Antibody Fv variants against DicC

The target is the DNA-binding transcriptional regulator DicC from Enterobacterales: MKKTEVLAHFSGTSATGKALGISKSTVSLWGEKVPWQYALLISEITGGSLKFSRADYSERFGFLSSTTTAK

The starting Fv, with VH and VL each numbered sequentially: VH: QVQLVQSGAEVKKPGASVKVSCKGSGYNSFFLLLHWVRQAPGQRLEWIGEILRVDWEAKYNQKFKGRVTLTVDISASTAYMELSSLRSEDTAVYYCAREQIVQVLLDSYLIWGQGTLVTVSS VL: DVVMTQSPLSLPVTPGEPASISCRSSQSLLNSNGNNQLNWYLQKPGQSPQLLIYGASNRASGVPDRFSGSGSGTDFTLKISRVEAEDVGVYYCMQNLYGRLTFGQGTKVEIK

Predicted complex (target, then binder):
Amino acid sequence: MKKTEVLAHFSGTSATGKALGISKSTVSLWGEKVPWQYALLISEITGGSLKFSRADYSERFGFLSSTTTAK
Amino acid sequence: QVQLVQSGAEVKKPGASVKVSCKGSGYNSFFLLLHWVRQAPGQRLEWIGEILRVDWEAKYNQKFKGRVTLTVDISASTAYMELSSLRSEDTAVYYCAREQIVQVLLDSYLIWGQGTLVTVSS
Amino acid sequence: DVVMTQSPLSLPVTPGEPASISCRSSQSLLNSNGNNQLNWYLQKPGQSPQLLIYGASNRASGVPDRFSGSGSGTDFTLKISRVEAEDVGVYYCMQNLYGRLTFGQGTKVEIK
């Protein structure tokens, strides 16, 4: 989930912070990719308009593709 | 304050199944990412699996593959862990734990349920 | 899987004395934002784990300042400046950066 897409959806850093209950300075600290914790939250509150993808966060979620899973 | 309330202790025979529930308080406090972890007597904490709200997909520790199923009843704000083909070594306290986001530090930690003792005995 | 190794596994202490617990991970826990995704939990007898430290060094709300966390990358330390009787229990480090959650073996702190 890209920071630019999130800022466009909420119409800026200050509005994004208000939607998430965090400061605009916390939002400003995000890199190009939104932290996966916030990406999960944003996907929920936007009803999936901004989608969470496991592929964007493979270091946290990719181990399950390298082990024997039923999924 | 978020709370996770689990179902009560259970006693099972080998070969049976158990289904442990985990209910979250409030809609926004339920979970986005929920883990299940167990602790056998005198043993370390052992991760069983996780489920994501965004897709309701469960991922499992390979050790439990084929015996564990994670599900959610959205309308009841309740998650379930079902473990089948129980053995004596499955005797443990079973925890649900949700990821809690630390808003300032871009980090997270676990909020734990109270635990559910499952005893498997002949 | 990321292996978490704690030392010592048993730590008998006298009240009022310092205690130190080491945790080593098999991979760096430093995330792309410069934060170490390492937590410390205390499990008191008969209770679920409770958070002490997140992000390697940040005390959780309500945790006394006698608890401190330090370290980065693969090596981390939890210190108790003056152990109190209420501090008995099993201390766990945990990583949540990679894949499945993994925990250290636990360090049992007890009054000798």

All structures and binding effects described here come from computation rather than measurement.

Step 1. What does glycine in place of VH Ala58 do to the starting design? Prediction: The mutation is harmless but no better, so the starting design stays. Alanine has no steady contact with the target, and glycine only grazes target Thr68. Elsewhere, VH Gln103 gains packing against target Tyr38 and Leu41 while VH Trp47 leaves target Phe63, possibly an even trade.

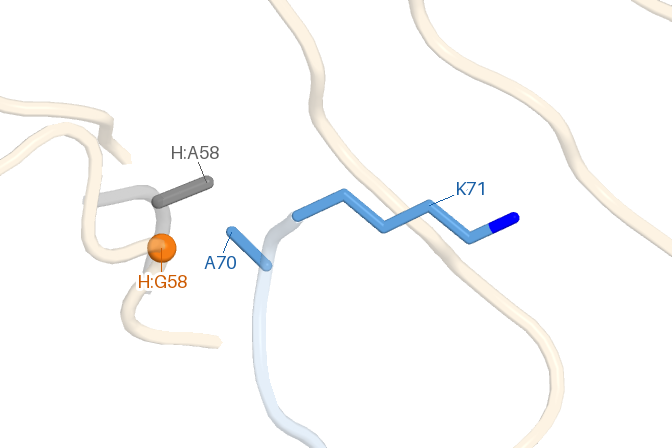
Glycine in place of VH Ala58 near target Ala70 and Lys71, with the old side chain gray, the new one orange and target residues blue. Throughout, dashed lines are the polar contacts of just the one model drawn; some don't hold up in repeat predictions, and the text doesn't count them.

Step 2. How does threonine in place of VH Leu32 fare? Prediction: Computed binding is about unchanged, and leucine stays. Leucine lies against target Leu40, Leu41 and Glu44, whereas the smaller, more polar threonine reaches only Leu40. VH Trp47 and VL Arg100 also lose their packing on target Phe63. Leucine's extra reach appears dispensable.

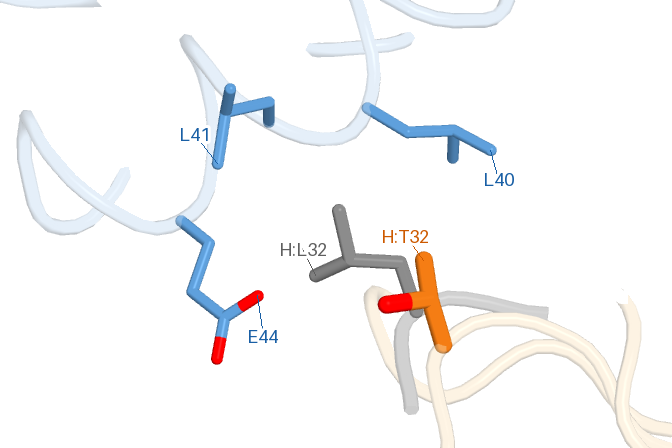
Threonine in place of VH Leu32, with target Leu40, Leu41 and Glu44.

Step 3. What follows from glutamate in place of VH Val104, tyrosine in place of VL Asn33 and proline in place of VL Arg100? Prediction: The modelled interface improves, making this the best design so far. Where valine only brushed the target, glutamate makes a hydrogen bond, involving backbone, with target Tyr38. Tyrosine rests on target Trp30 and Pro35, where asparagine hardly reached Pro35, and proline keeps arginine's contact with target Phe63. The added bond and ring packing may help, but no mutation can be credited alone.

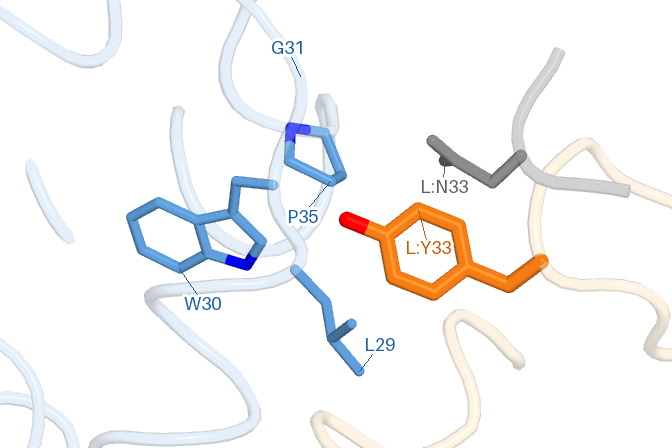
Tyrosine in place of VL Asn33, with target Trp30 and Pro35.

Step 4. What about isoleucine in place of VH Leu32, aspartate in place of VL Leu97 and tryptophan in place of VL Pro100? Prediction: The variant scores below the best design so far and is dropped. Isoleucine trades target Glu44 for Leu40 and Leu41, and aspartate hydrogen-bonds to target Trp36 where leucine made only glancing contacts. Tryptophan gives up proline's packing on target Phe63, as VH Trp47 also leaves that ring. Uncovering this hydrophobic residue is one plausible cost.

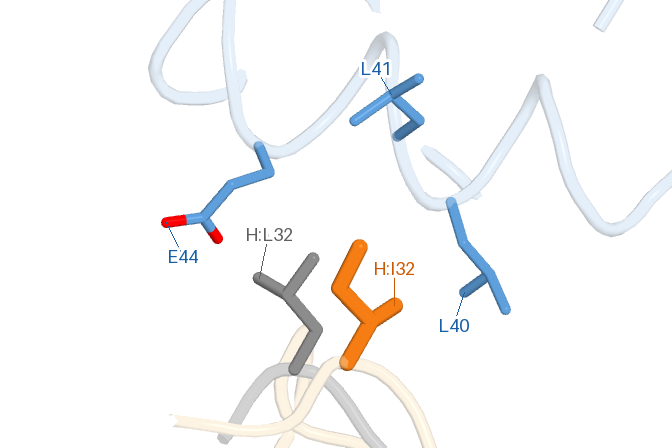
Isoleucine in place of VH Leu32, with target Leu40, Leu41 and Glu44.

Step 5. How does threonine in place of VH Leu106 compare? Prediction: It scores about level and is not kept. Leucine covers target Pro35, Gln37 and Tyr38, with a backbone hydrogen bond to Gln37; threonine retains only Pro35. New contacts, from VH Leu32 to target Leu41 and VH Glu104 to target Ser23, may compensate.

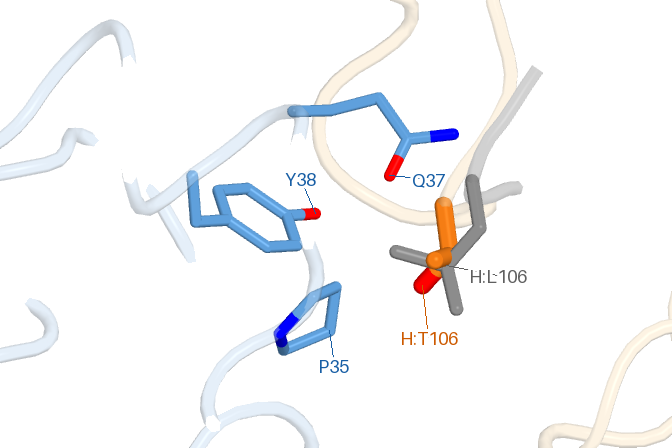
Threonine in place of VH Leu106, with target Pro35, Gln37 and Tyr38.

Step 6. What happens with threonine in place of VH Ala58, histidine in place of VH Lys59 and methionine in place of VL Tyr33? Prediction: Computed binding goes down, so none is kept. Histidine lacks lysine's hydrogen bonds to the backbone of target Phe61 and Phe63. Threonine pairs with the backbone of target Thr67 instead of Thr68, and methionine touches target Leu29 instead of Trp30 and Pro35. The salt bridge from VH Asp55 to target Arg54 also breaks. A shifted fit along CDR-H2 may be responsible.

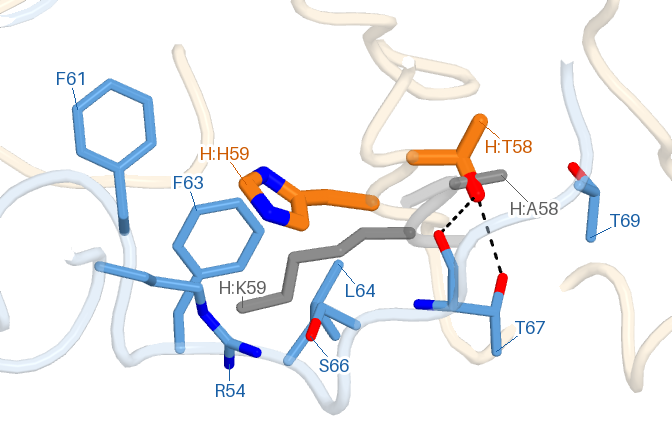
Histidine in place of VH Lys59 and threonine in place of VH Ala58, with target Arg54, Phe61, Phe63 and Thr67.

Step 7. What is the effect of tyrosine in place of VH Leu52? Prediction: The mutation is harmful, and leucine stays. Leucine nestles against target Phe52, Arg54 and Phe61, but tyrosine keeps only Arg54. VH Gln103 also loses its backbone hydrogen bond with target Tyr38. A larger, rigid ring with a polar tip probably fits these phenylalanines less well than a compact aliphatic group.

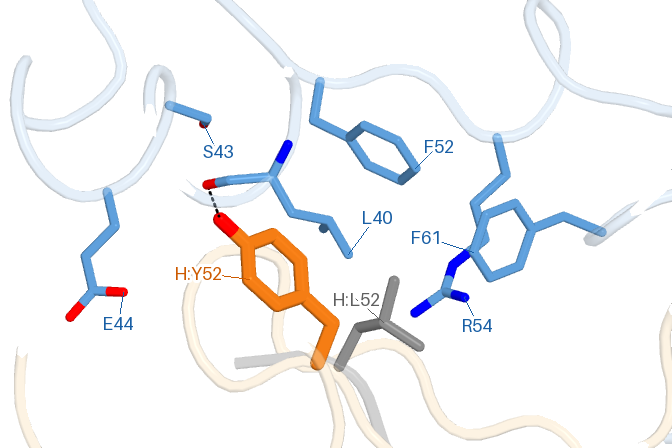
Tyrosine in place of VH Leu52, with target Phe52, Arg54 and Phe61.

Step 8. What comes of tryptophan in place of VH Glu50, valine in place of VH Glu57 and aspartate in place of VH Glu99? Prediction: Together they are harmless, without gain, and are not adopted. The salt bridges from VH Glu50 and VH Glu99 to target Arg60 vanish, as does that from VH Glu57 to target Arg54. Valine still touches target Thr67, while aspartate scarcely reaches the target. Tryptophan spreads over target Arg60, Phe61 and Phe63, so packing may replace the lost charge pairing.

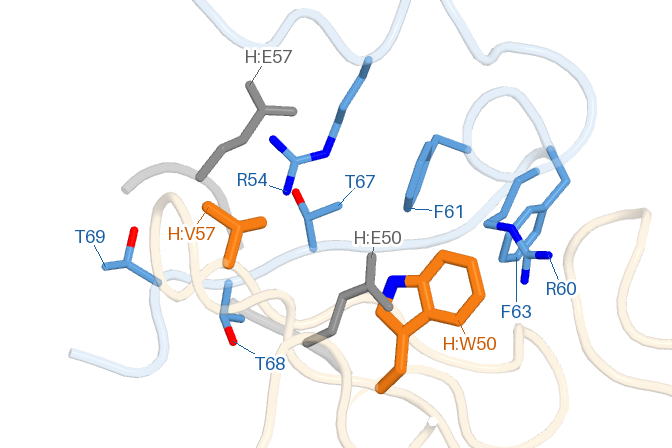
Valine in place of VH Glu57 and tryptophan in place of VH Glu50, with target Arg54, Arg60, Phe61 and Thr67.

Step 9. How do isoleucine in place of VH Leu33, leucine in place of VH Ile101 and asparagine in place of VL Tyr33 fare? Prediction: The variant is superior by the score and becomes the best design so far. VH Ile33 keeps target Trp36 and adds Leu40 and Phe61, while VH Leu101 keeps target Gln37 and adds Trp36 and Leu41. The restored VL Asn33 loses tyrosine's contacts with target Trp30 and Pro35, so those are not essential. Altered branching may suit the hydrophobic face of the target helix, though the individual effects are unresolved.

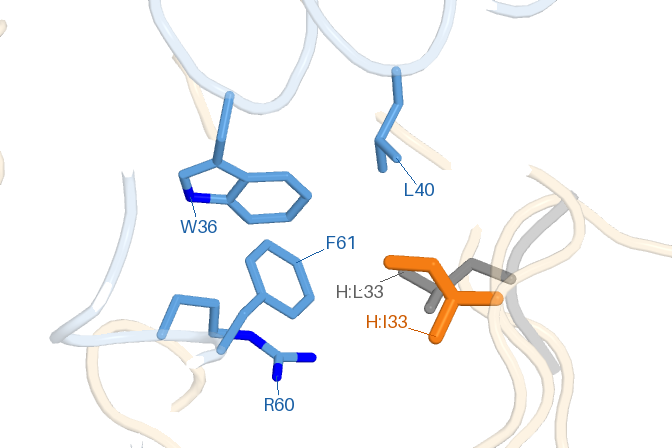
Isoleucine in place of VH Leu33, with target Trp36, Leu40 and Phe61.

Step 10. What does proline in place of VL Gly99 do? Prediction: The modelled interface deteriorates, and glycine stays. Glycine makes a backbone-to-backbone hydrogen bond with target Glu59, which proline exchanges for packing on target Arg60 and Phe63. VH Ile33 and VH Leu52 lose packing too. Proline has no amide hydrogen and restricts the backbone, either of which could explain the cost.

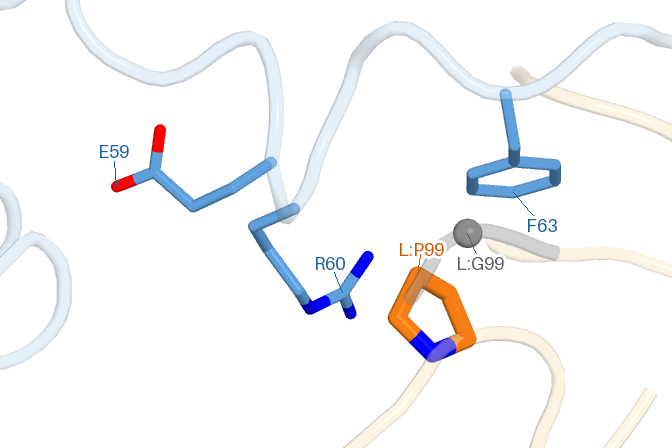
Proline in place of VL Gly99, with target Glu59, Arg60 and Phe63.

Step 11. What about leucine in place of VH Val54? Prediction: Computed binding holds roughly steady, and valine is retained. Both side chains sit against target Leu40 and Phe52, while gains and losses occur elsewhere. This nonpolar patch seems to accept the extra carbon without rewarding it.

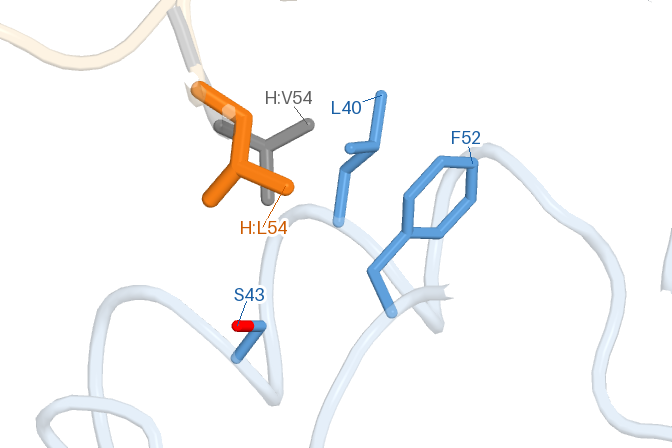
Leucine in place of VH Val54, with target Leu40, Ser43 and Phe52.

Step 12. What results from valine in place of VH Leu32, tyrosine in place of VH Leu106 and alanine in place of VL Leu101? Prediction: The combination is inferior by the score and is set aside. Valine swaps target Leu41 and Glu44 for Leu40, and alanine loses a faint touch on target Arg60. Tyrosine reaches further than leucine, adding hydrogen bonds to the backbone of target Thr26, Leu29 and Trp30. Meanwhile VH Glu57 and VH Lys59 lose contacts with target Arg54. These mixed changes do not clearly explain the result.

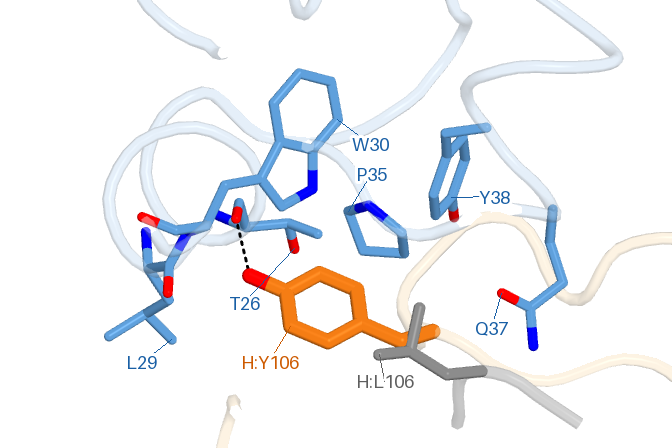
Tyrosine in place of VH Leu106, with target Thr26, Leu29, Trp30 and Tyr38.

Step 13. How does tryptophan in place of VH Glu99 compare? Prediction: Computed binding goes up, and the mutation is carried forward. Glutamate forms a salt bridge with target Arg60, whereas tryptophan lies against target Trp36, Gln37 and Leu40. Hydrogen bonds also appear from VH Glu104 to target Ser23 and from VL Asn33 to target Tyr38. Covering the helix with a broad ring seems worth more than the bridge, perhaps because VH Glu50 still pairs with target Arg60.

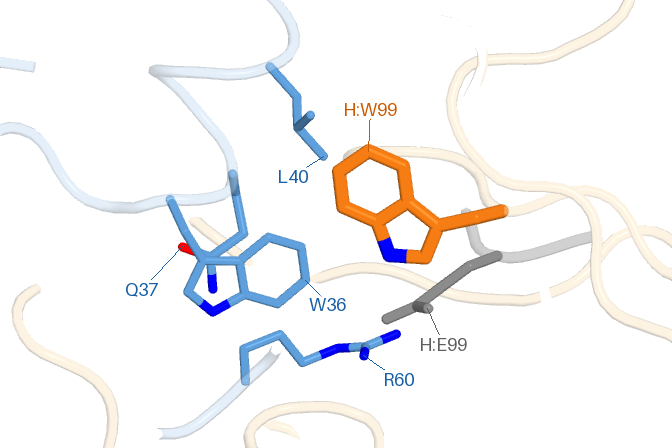
Tryptophan in place of VH Glu99, with target Trp36, Gln37, Leu40 and Arg60.

Step 14. What happens with phenylalanine in place of VH Ser29, arginine in place of VH Glu50 and asparagine in place of VH Leu101? Prediction: The variant scores far below the best design so far and is discarded. It cannot be placed reliably on the target, so only the old contacts offer clues. Serine had no steady partner, glutamate paired with target Arg60, and leucine rested on target Gln37 and Leu41. Arginine might repel target Arg60, and polar asparagine might suit the helix poorly, but neither is tested alone.

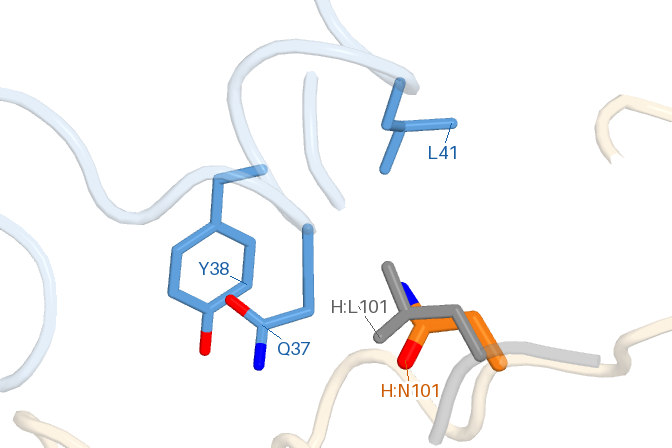
Asparagine in place of VH Leu101, overlaid on the earlier design's pose, with target Gln37, Tyr38 and Leu41.

Step 15. What follows from leucine in place of VH Val54, tryptophan in place of VL Asn96 and histidine in place of VL Leu97? Prediction: The set is harmful and is not kept. Leucine preserves valine's contacts with target Leu40 and Phe52. Tryptophan trades a hydrogen bond to target Arg60 for packing on Trp36 and Gln37, while VH Trp99 loses target Gln37. Histidine forfeits a backbone hydrogen bond with target Trp36. Since the VH mutation was harmless in step 11, the VL pair is the likelier cause.

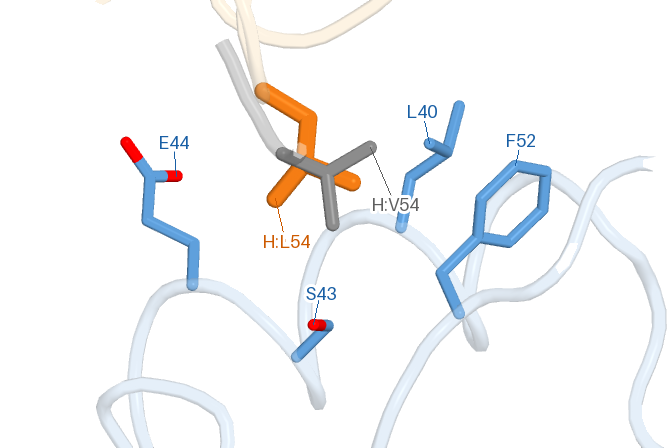
Leucine in place of VH Val54, with target Leu40, Glu44 and Phe52.

The best design overall comes from step 13: VH: QVQLVQSGAEVKKPGASVKVSCKGSGYNSFFLILHWVRQAPGQRLEWIGEILRVDWEAKYNQKFKGRVTLTVDISASTAYMELSSLRSEDTAVYYCARWQLVQELLDSYLIWGQGTLVTVSS VL: DVVMTQSPLSLPVTPGEPASISCRSSQSLLNSNGNNQLNWYLQKPGQSPQLLIYGASNRASGVPDRFSGSGSGTDFTLKISRVEAEDVGVYYCMQNLYGPLTFGQGTKVEIK

It scores far above the start and carries VH Ile33, VH Trp99, VH Leu101, VH Glu104 and VL Pro100.

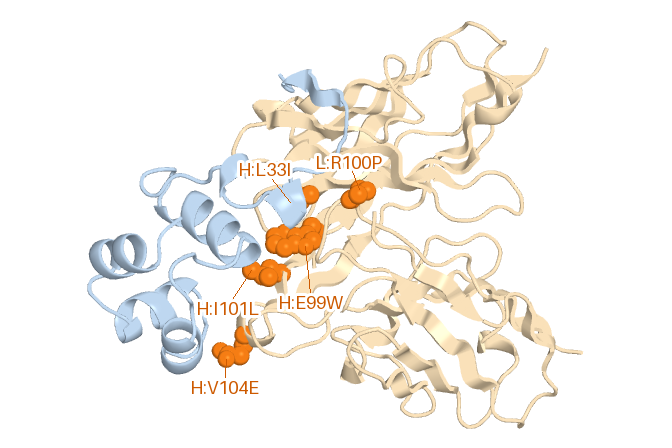
The final complex, with the target pale blue, the binder pale orange and side chains that differ from the start as orange spheres.

The predictions favor hydrophobic cover for the target helix around Trp36, Gln37, Leu40 and Leu41: tryptophan at VH 99, with branched aliphatic residues at VH 33 and VH 101. Of these, only tryptophan is shown to help on its own. They also favor leucine at VH 52 beside target Phe61, valine or leucine at VH 54 against target Leu40 and Phe52, and packing on target Phe63 from VH Trp47 and VL Pro100.

Polar contacts surround this core in the favored model. VH Glu50 pairs with target Arg60, VH Asp55 with target Arg54 and VH Arg53 with target Glu44. VH Glu104 hydrogen-bonds to target Ser23 and Thr26, and VH Lys59 to the target backbone. The backbone at VH 56, 58 and 60 runs along target Ser66 to Ala70, and that of VL Gly99 bonds to target Glu59.

The predictions argue against tyrosine at VH 52 and proline at VL 99. Less certainly, because the mutations came in groups, they disfavor arginine at VH 50, asparagine at VH 101, histidine at VH 59 and tryptophan at VL 96 or VL 100. Added bulk alone does not reliably raise computed binding.